# Antibody substitutions against a T9SS sorting domain

The target was a T9SS type A sorting domain-containing protein from Phaeodactylibacter.

Target sequence: EPGTPPQLALFPNPARDFINFELRGARPAPDGVFRILDAQGRLLQSIPAREAPGTVVVPVQDWAAGAYVVQYLEGGQLRAAEQFLKVE

Starting antibody Fv, numbered sequentially along each chain: VH: EVQLVESGGGLVQPGGSLRLSCVASGLTVDDWEMSWVRQAPGKGLEWVSAILAGEEFTYYSDSVKGRFTISRDSSMNTLYLQMDSLRVEDTAVYFCARENLLLSKSTGTFRDLLDYWGQGTLVTVSS VL: QSVVTQPPSVSAAPGQKVTISCSGGSFDDDDVYVSWYQQLPGTAPKLLIYDDSERPSGIPDRFSGSKSGTSATLDITGLQTGDEADYYCGTYDESSNRWVFGGGTKLTVL

The two are predicted to dock like this:
Amino acid sequence: EPGTPPQLALFPNPARDFINFELRGARPAPDGVFRILDAQGRLLQSIPAREAPGTVVVPVQDWAAGAYVVQYLEGGQLRAAEQFLKVE
Amino acid sequence: EVQLVESGGGLVQPGGSLRLSCVASGLTVDDWEMSWVRQAPGKGLEWVSAILAGEEFTYYSDSVKGRFTISRDSSMNTLYLQMDSLRVEDTAVYFCARENLLLSKSTGTFRDLLDYWGQGTLVTVSS
Amino acid sequence: QSVVTQPPSVSAAPGQKVTISCSGGSFDDDDVYVSWYQQLPGTAPKLLIYDDSERPSGIPDRFSGSKSGTSATLDITGLQTGDEADYYCGTYDESSNRWVFGGGTKLTVL
Repeated sequence: EPGTPPQLALFPNPARDFINFELRGARPAPDGVFRILDAQGRLLQSIPAREAPGTVVVPVQDWAAGAYVVQYLEGGQLRAAEQFLKVE
Repeated sequence: EVQLVESGGGLVQPGGSLRLSCVASGLTVDDWEMSWVRQAPGKGLEWVSAILAGEEFTYYSDSVKGRFTISRDSSMNTLYLQMDSLRVEDTAVYFCARENLLLSKSTGTFRDLLDYWGQGTLVTVSS
Repeated sequence: QSVVTQPPSVSAAPGQKVTISCSGGSFDDDDVYVSWYQQLPGTAPKLLIYDDSERPSGIPDRFSGSKSGTSATLDITGLQTGDEADYYCGTYDESSNRWVFGGGTKLTVL
């Protein structure tokens, strides 16, 4: 049976004070990492998946309004990515 | 202003070693994915290696894997390429470059690109 | 399989238009996007076009890019002698986490 590729769910989108995200379709690998980047690719936060077995909650109230991306990597390989919009 | 300045190139015999440096200003190397790209004399661009922002995940082309090591030093804001077991075909100008991951306005998805490049440092491997 | 091909050279007179092609079997994939780099003689490459057609700040609009199917193009209008350079297309291959560049196209302005 073919495996389902992992997917990131981000909410709310747009985000104001918090962004929540979780991996769906697969459990995070022990060497997995979640990364949040700004729209120009600067790393803002890196969260080991072993510290985030379910929904991750990140405060974003102090972040500039604009687009952001959340990535999920396993062993340095990009497995899923999704974007959210931060509003004032 | 972003500047990337490579150094450490030179003439070396096959089987020798060199360490290249890329000193950054106007950006913090820990915050960005950084790459080395090389260009043999009279030839095109060949990607060599990359290191991810914030993590020590590294990537290598098949031609250098096992012989080259990319790294960085946060205190010196410097990217390195340690080159061991050098071969004549490693002769090239070596550039460091910053990779961006940009959100495309037209499709709403993310794009990789190399937006800042250094001027390069020449490595010549010859007996 | 992910070979990226460019013609080795093109030429045109000052003031004219030139088109530089770039082909790759993966270019019709939704996750594959093309950037273009200009390398003037004796200098480092410089980003010219990204996301198939977007210009970074400071690049004049006489440079334009497009992608359709397995082909990408860079158009340069109003050619100037200072445009004489090597031009590379490139893409990031997510399956192997590496960049792939075309072989480069030498533009001669006659």

Every structure and binding effect described here was predicted by computation, not measured.

## CDR-H1 and its neighbours

Round 1 paired heavy-chain E33D with light-chain V32Y and gave a large predicted gain. In CDR-H1, E33 had made no stable contact, whereas D33 formed a salt bridge with target R35. Aspartate is one carbon shorter than glutamate, which may have placed the same charge better. In CDR-H2, L52 now rested against target R35, and E55 and F57 against target V33. Light-chain position 32 stayed off the target, so the salt bridge was the likelier cause, although neither substitution was tested alone. This design became the baseline.

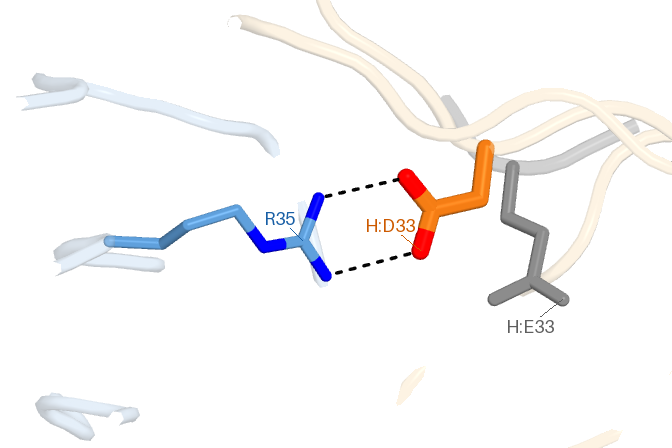
Heavy-chain E33D is shown with target R35, with the old side chain gray, the new one orange and target residues blue, as in the other close-ups. Here and below, any dashes link polar atoms that lie close in one sampled model; the text counts only contacts that most of the models share.

In round 2, heavy-chain D33R and F57S were predicted to weaken binding greatly. The variant could not be placed reliably on the target, so only the old contacts offered clues. Arginine put a positive charge where D33 had paired with target R35, and serine removed the ring that had covered target V33, G75 and G76. Either could have been costly, and both were discarded.

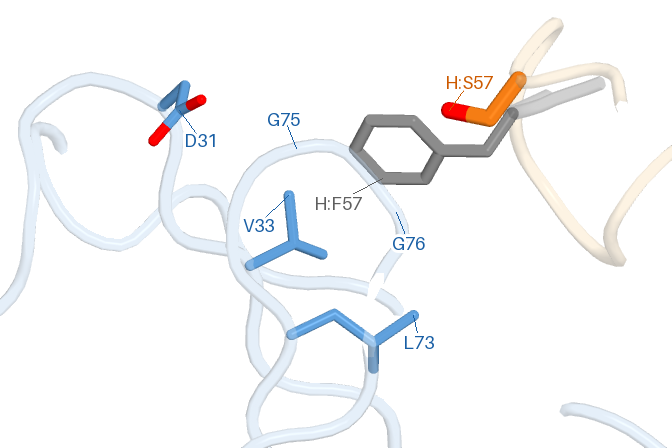
Heavy-chain F57S is overlaid on the earlier pose, with target D31, V33, L73, G75 and G76.

## Around the CDR3 loops

Heavy-chain N100D and light-chain P56A, S96T and N97Q, combined in round 3, were expected to help. In CDR-H3, D100 only grazed target Q40, against which N100 had packed. In CDR-L3, T96 came within reach of target Q77, and the longer Q97 added a faint touch on L78 to those on G76 and Q77. Light-chain position 56 remained out of contact.

Elsewhere, heavy-chain L101 gained packing with target Q40 and F110 with target A67, while L52 left target R35. A better seating of CDR-H3 may have explained the gain, but no single substitution could be credited. All four entered the baseline.

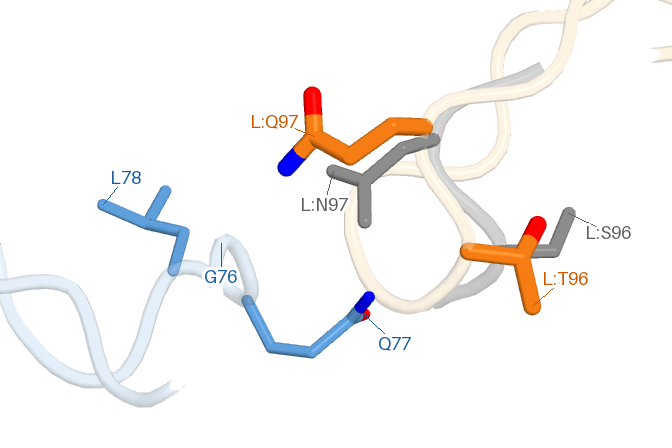
Light-chain N97Q and S96T are shown with target G76, Q77 and L78.

Round 4 tried heavy-chain T109I and L113A, which left predicted binding essentially unchanged. Neither original CDR-H3 residue had held a lasting contact. I109 merely brushed target Q83, A113 stayed clear, and heavy-chain L101 picked up target V69. These peripheral positions appeared tolerant of the changes, and the baseline was kept.

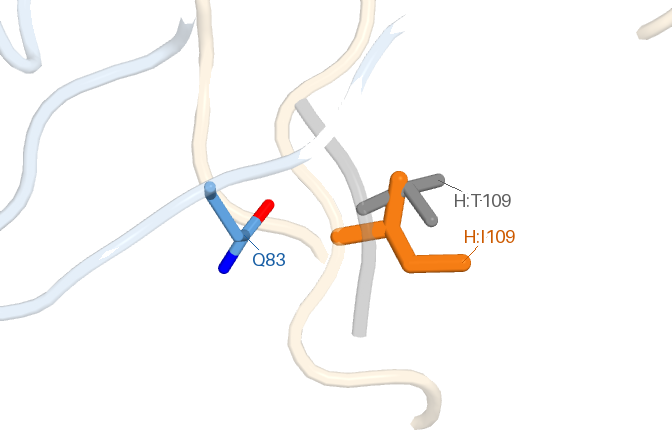
Heavy-chain T109I is shown with target Q83.

A large predicted loss followed heavy-chain F57Y and L101W in round 5. L101 had lain against the target's Q40–G41 loop and made a backbone-to-backbone hydrogen bond with Q40. W101 gave up these contacts and leaned on target L37, suggesting that its bulky ring did not fit the same way. Y57 stayed on target G75 and G76 and hydrogen-bonded to the backbone of target D31, but lost V33. The new bond evidently did not compensate, and the pair was dropped.

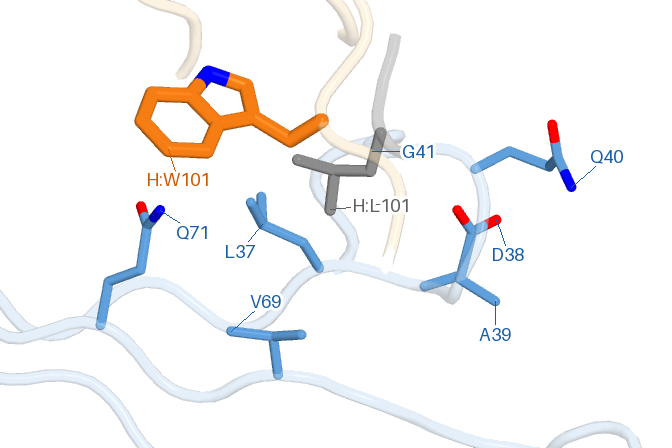
Heavy-chain L101W is shown with target L37, D38, A39, Q40, G41, V69 and Q71.

For round 6, heavy-chain L101R and light-chain T96K were expected to hurt. R101 left the Q40–G41 loop, its backbone bonding to target Q71 instead, and K96 lost the faint contact with target Q77. Heavy-chain F110 also came away from target A39 and A67. New contacts joined heavy-chain L52 to target G76 and light-chain E94 to the backbone of target L78, so the antibody seemed to have shifted into a less favorable position. The baseline stood.

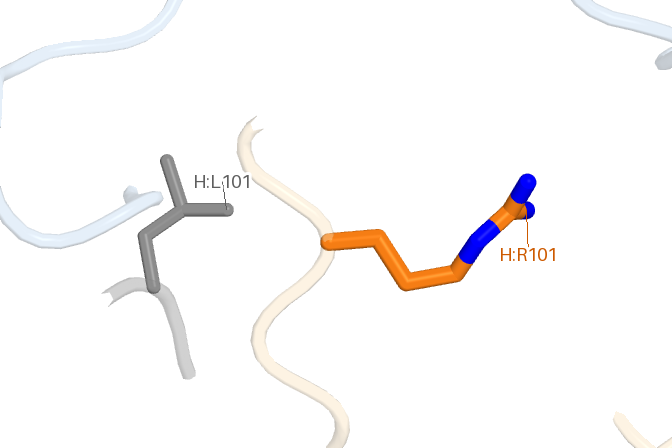
Heavy-chain L101R is shown with the old binder overlaid on the new pose, with no target residue near enough to draw.

## Around CDR-H1 and CDR-H2

Round 7 introduced heavy-chain D31E and W32F, which were predicted to weaken binding sharply. E31 preserved what D31 had done: packing and a salt bridge with target R42, and a backbone hydrogen bond with target L43. W32, however, had spanned target Q40, G41 and R42, and the smaller F32 no longer reached Q40. Heavy-chain L101 also lost its packing and hydrogen bond with Q40, although D100 moved against that residue. The smaller ring was the more plausible culprit, showing how even a conservative pair can disturb a neighbouring loop. Neither was retained.

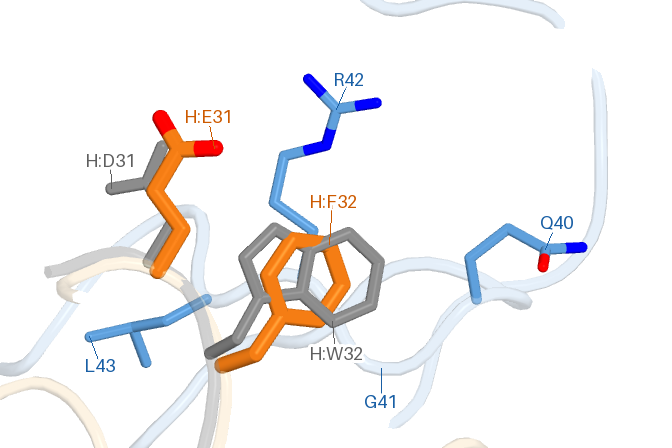
Heavy-chain D31E and W32F are shown with target Q40, G41, R42 and L43.

Heavy-chain G54D with light-chain S95A produced a predicted loss in round 8. G54 had only skimmed target L43 and S46, while D54 packed against S46 and hydrogen-bonded to it. Yet heavy-chain A53 lost its backbone hydrogen bond to target R35, and F57 lost target V33. Glycine permits backbone shapes that other residues resist, so replacing it may have distorted CDR-H2. Light-chain A95 brushed target Q77 just as serine had. The variant was set aside.

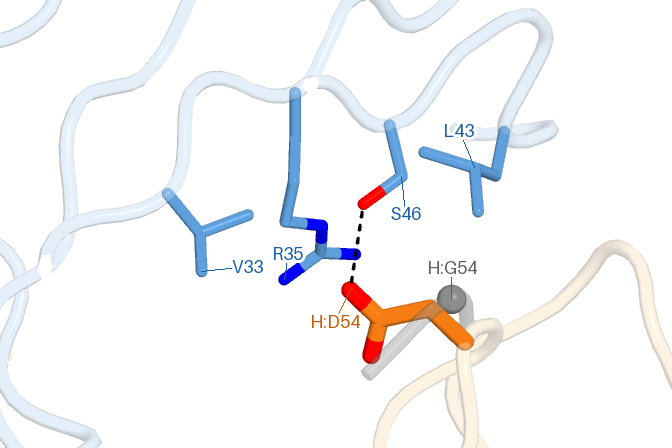
Heavy-chain G54D is shown with target V33, R35, L43 and S46.

Round 9 combined heavy-chain W32Y, E55G, L103E and L113A, and the predicted loss was large. No trustworthy binding arrangement emerged. Tyrosine shrank the ring that had covered target Q40–R42, and glycine removed the side chain that had met target V33. L103 and L113 had lacked stable contacts, and L113A had appeared without evident harm in round 4. Suspicion therefore fell mainly on positions 32 and 55, and the baseline stayed.

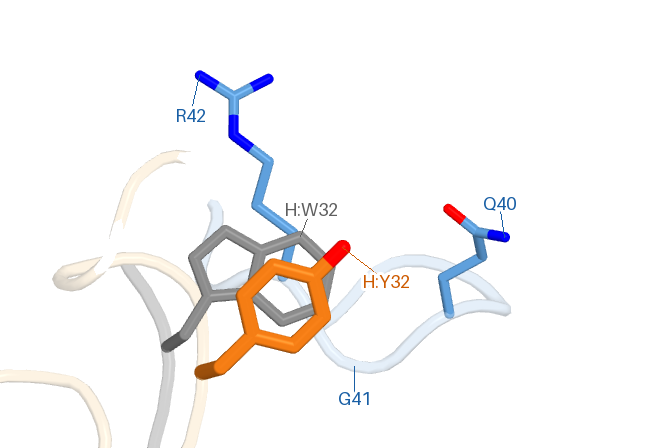
Heavy-chain W32Y is overlaid on the earlier pose, with target Q40, G41 and R42.

## CDR-H3 and the surrounding loops

In round 10, heavy-chain A53F, E55V, L101I and F110Q were expected to hurt badly. The modelled placement was too uncertain to interpret, but all four original residues had touched the target. Phenylalanine may have crowded the spot where A53 met target R35 and L43. Valine and isoleucine branch close to the backbone, which could have altered the fit against target V33 and Q40–G41, respectively. Polar glutamine replaced a ring that had covered target A39, A67, V69 and Q83. None was kept.

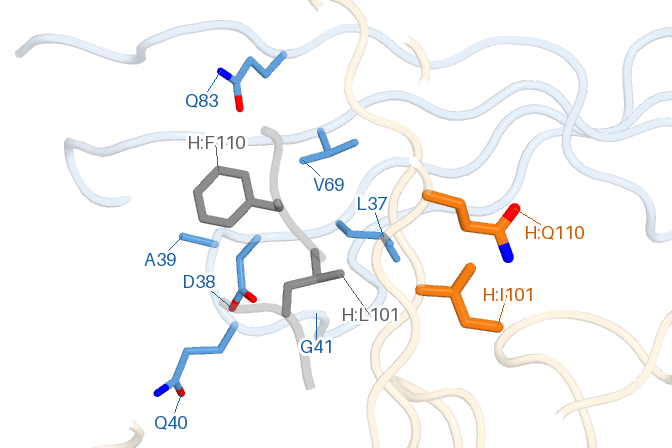
Heavy-chain L101I and F110Q are overlaid on the earlier pose, with target L37, D38, A39, Q40, G41, V69 and Q83.

Heavy-chain L101R returned in round 11 alongside F110L, for a steep predicted loss. This time R101 made backbone hydrogen bonds with target Q40 and G41, but lost leucine's packing and brought a positive charge near target R35. L110 retained only target V69, and heavy-chain G108 lost its backbone hydrogen bond to target Q83. New packing by heavy-chain D100 on target Q40 and L103 on target V69 did not make up for this. Leucine was apparently too small to replace the aromatic ring, though R101 may have shared the blame. The baseline was unchanged.

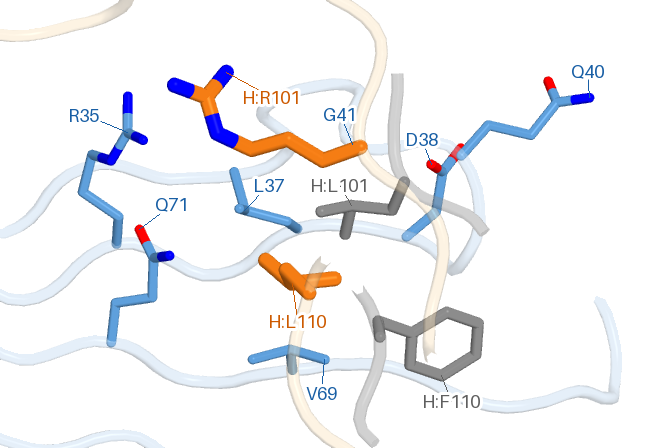
Heavy-chain L101R and F110L are shown with target R35, L37, D38, Q40, G41, V69 and Q71.

Round 12 brought heavy-chain A53P, E99W and G108D with light-chain E94D, a set predicted to weaken binding severely. The complex had no dependable geometry. A53 and G108 had used their backbones to bond with target R35 and Q83. Proline restricts the backbone and lacks an amide hydrogen, while aspartate is less flexible than glycine, so both bonds may have been at risk. Heavy-chain E99 and light-chain E94 had only grazed target Q40 and L78, respectively. All four were rejected.

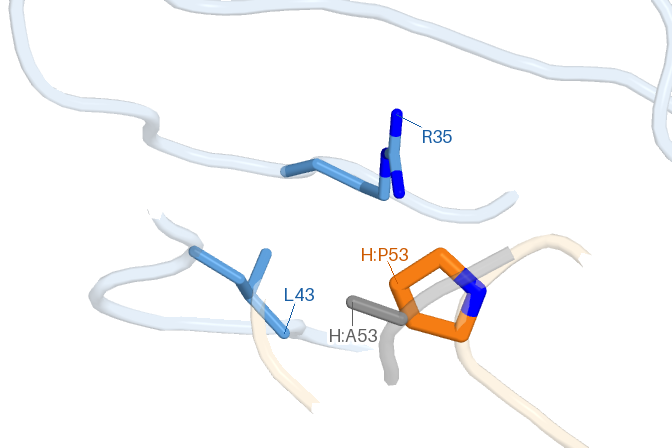
Heavy-chain A53P is overlaid on the earlier pose, with target R35 and L43.

Heavy-chain E99K and light-chain D52N, in round 13, were predicted to strengthen binding. E99 had brushed target Q40, whereas K99 sat near the like charge of target R35, normally an unfavorable arrangement. Light-chain position 52, in CDR-L2, was out of contact before and after. Light-chain E94 gained packing against target L78, but the contacts did not clearly explain the result. Both substitutions joined the baseline.

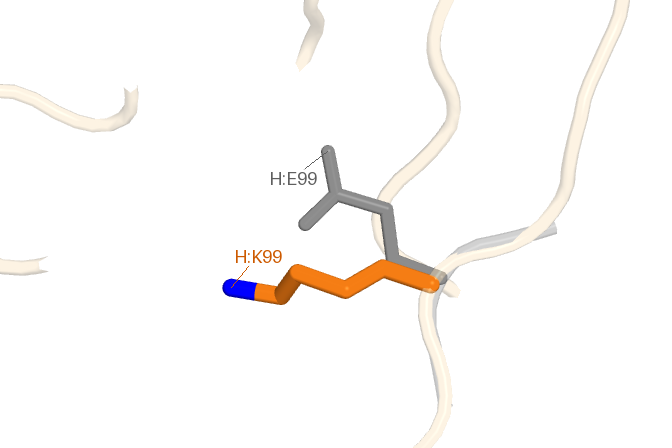
Heavy-chain E99K is shown, with no target residue near enough to draw.

## The heavy-chain loops together

Round 14 tested heavy-chain W32L, D33Y and D100Q with light-chain Q97T and gave a large predicted loss. Where the variant would sit remained unresolved. Leucine removed the broad ring over target Q40–R42, and tyrosine removed the charge that had paired with target R35. These seemed likelier causes than the other two changes, since heavy-chain D100 and light-chain Q97 had made only marginal contacts. The baseline held.

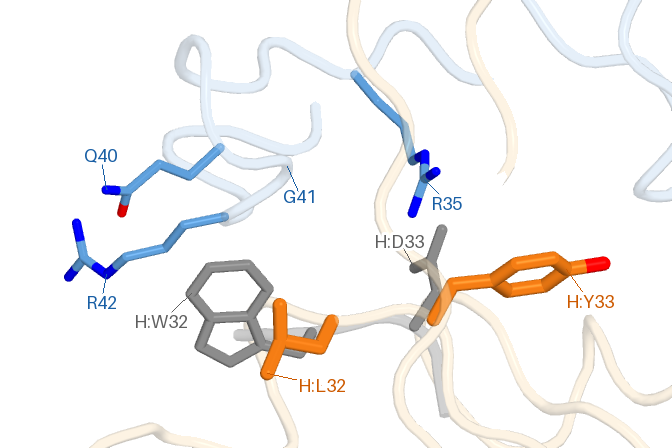
Heavy-chain D33Y and W32L are overlaid on the earlier pose, with target R35, Q40, G41 and R42.

With heavy-chain W32H, L52Q, E55V and F57I, round 15 was expected to hurt considerably. No reliable complex was obtained. Histidine offered less surface to target Q40–R42, and glutamine made the residue beside target R35 polar. The other two substitutions reshaped the side chains resting on target V33, G75 and G76. Their separate effects were unknown, and none was adopted.

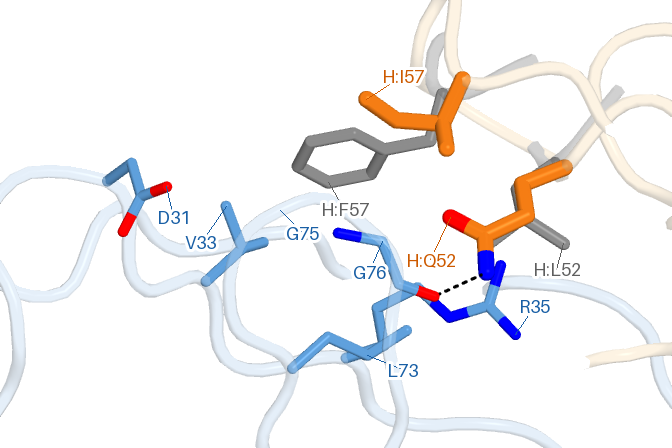
Heavy-chain F57I and L52Q are shown with target D31, V33, R35, L73, G75 and G76.

## What the predictions favored

The best design came from round 13. It carried heavy-chain E33D, E99K and N100D, and light-chain V32Y, D52N, P56A, S96T and N97Q. Its interface was modelled with confidence, and it was predicted to bind far more strongly than the starting antibody.

Final sequence: VH: EVQLVESGGGLVQPGGSLRLSCVASGLTVDDWDMSWVRQAPGKGLEWVSAILAGEEFTYYSDSVKGRFTISRDSSMNTLYLQMDSLRVEDTAVYFCARKDLLLSKSTGTFRDLLDYWGQGTLVTVSS VL: QSVVTQPPSVSAAPGQKVTISCSGGSFDDDDYYVSWYQQLPGTAPKLLIYDNSERASGIPDRFSGSKSGTSATLDITGLQTGDEADYYCGTYDESTQRWVFGGGTKLTVL

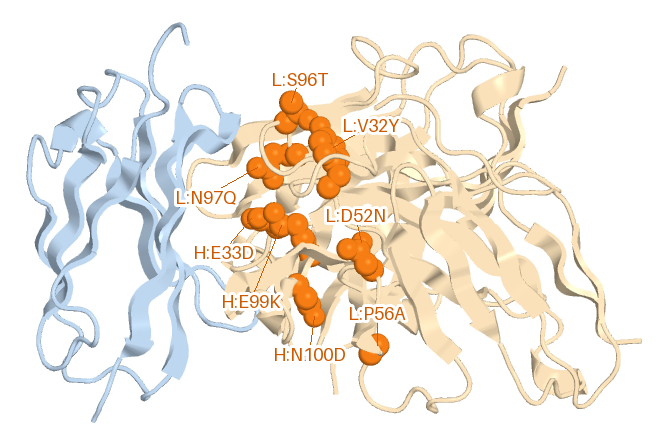
The final complex is shown with the target pale blue, the binder pale orange and the side chains that differ from the start as orange spheres.

The predictions favored an interface carried mainly by the heavy chain, with acidic D31 and D33 facing target R42 and R35. The target's Q40–R42 loop was best served by a broad tryptophan at heavy-chain 32 and a leucine at 101. Phenylalanines at heavy-chain 57 and 110 suited the largely nonpolar patches around target V33 and around A67 and V69. Small residues at heavy-chain 53, 54 and 108 went with intact backbone bonds to target R35 and Q83. At the edge, heavy-chain Y59 bonded to the backbone of target G76, and light-chain E94 and S95 met target L78.

Because substitutions always came in groups, these preferences remained inferences. The predictions argued against shrinking the aromatic contacts, removing the acid at heavy-chain 33, placing bulk or charge at 101, or trading established packing and backbone bonds for a new hydrogen bond.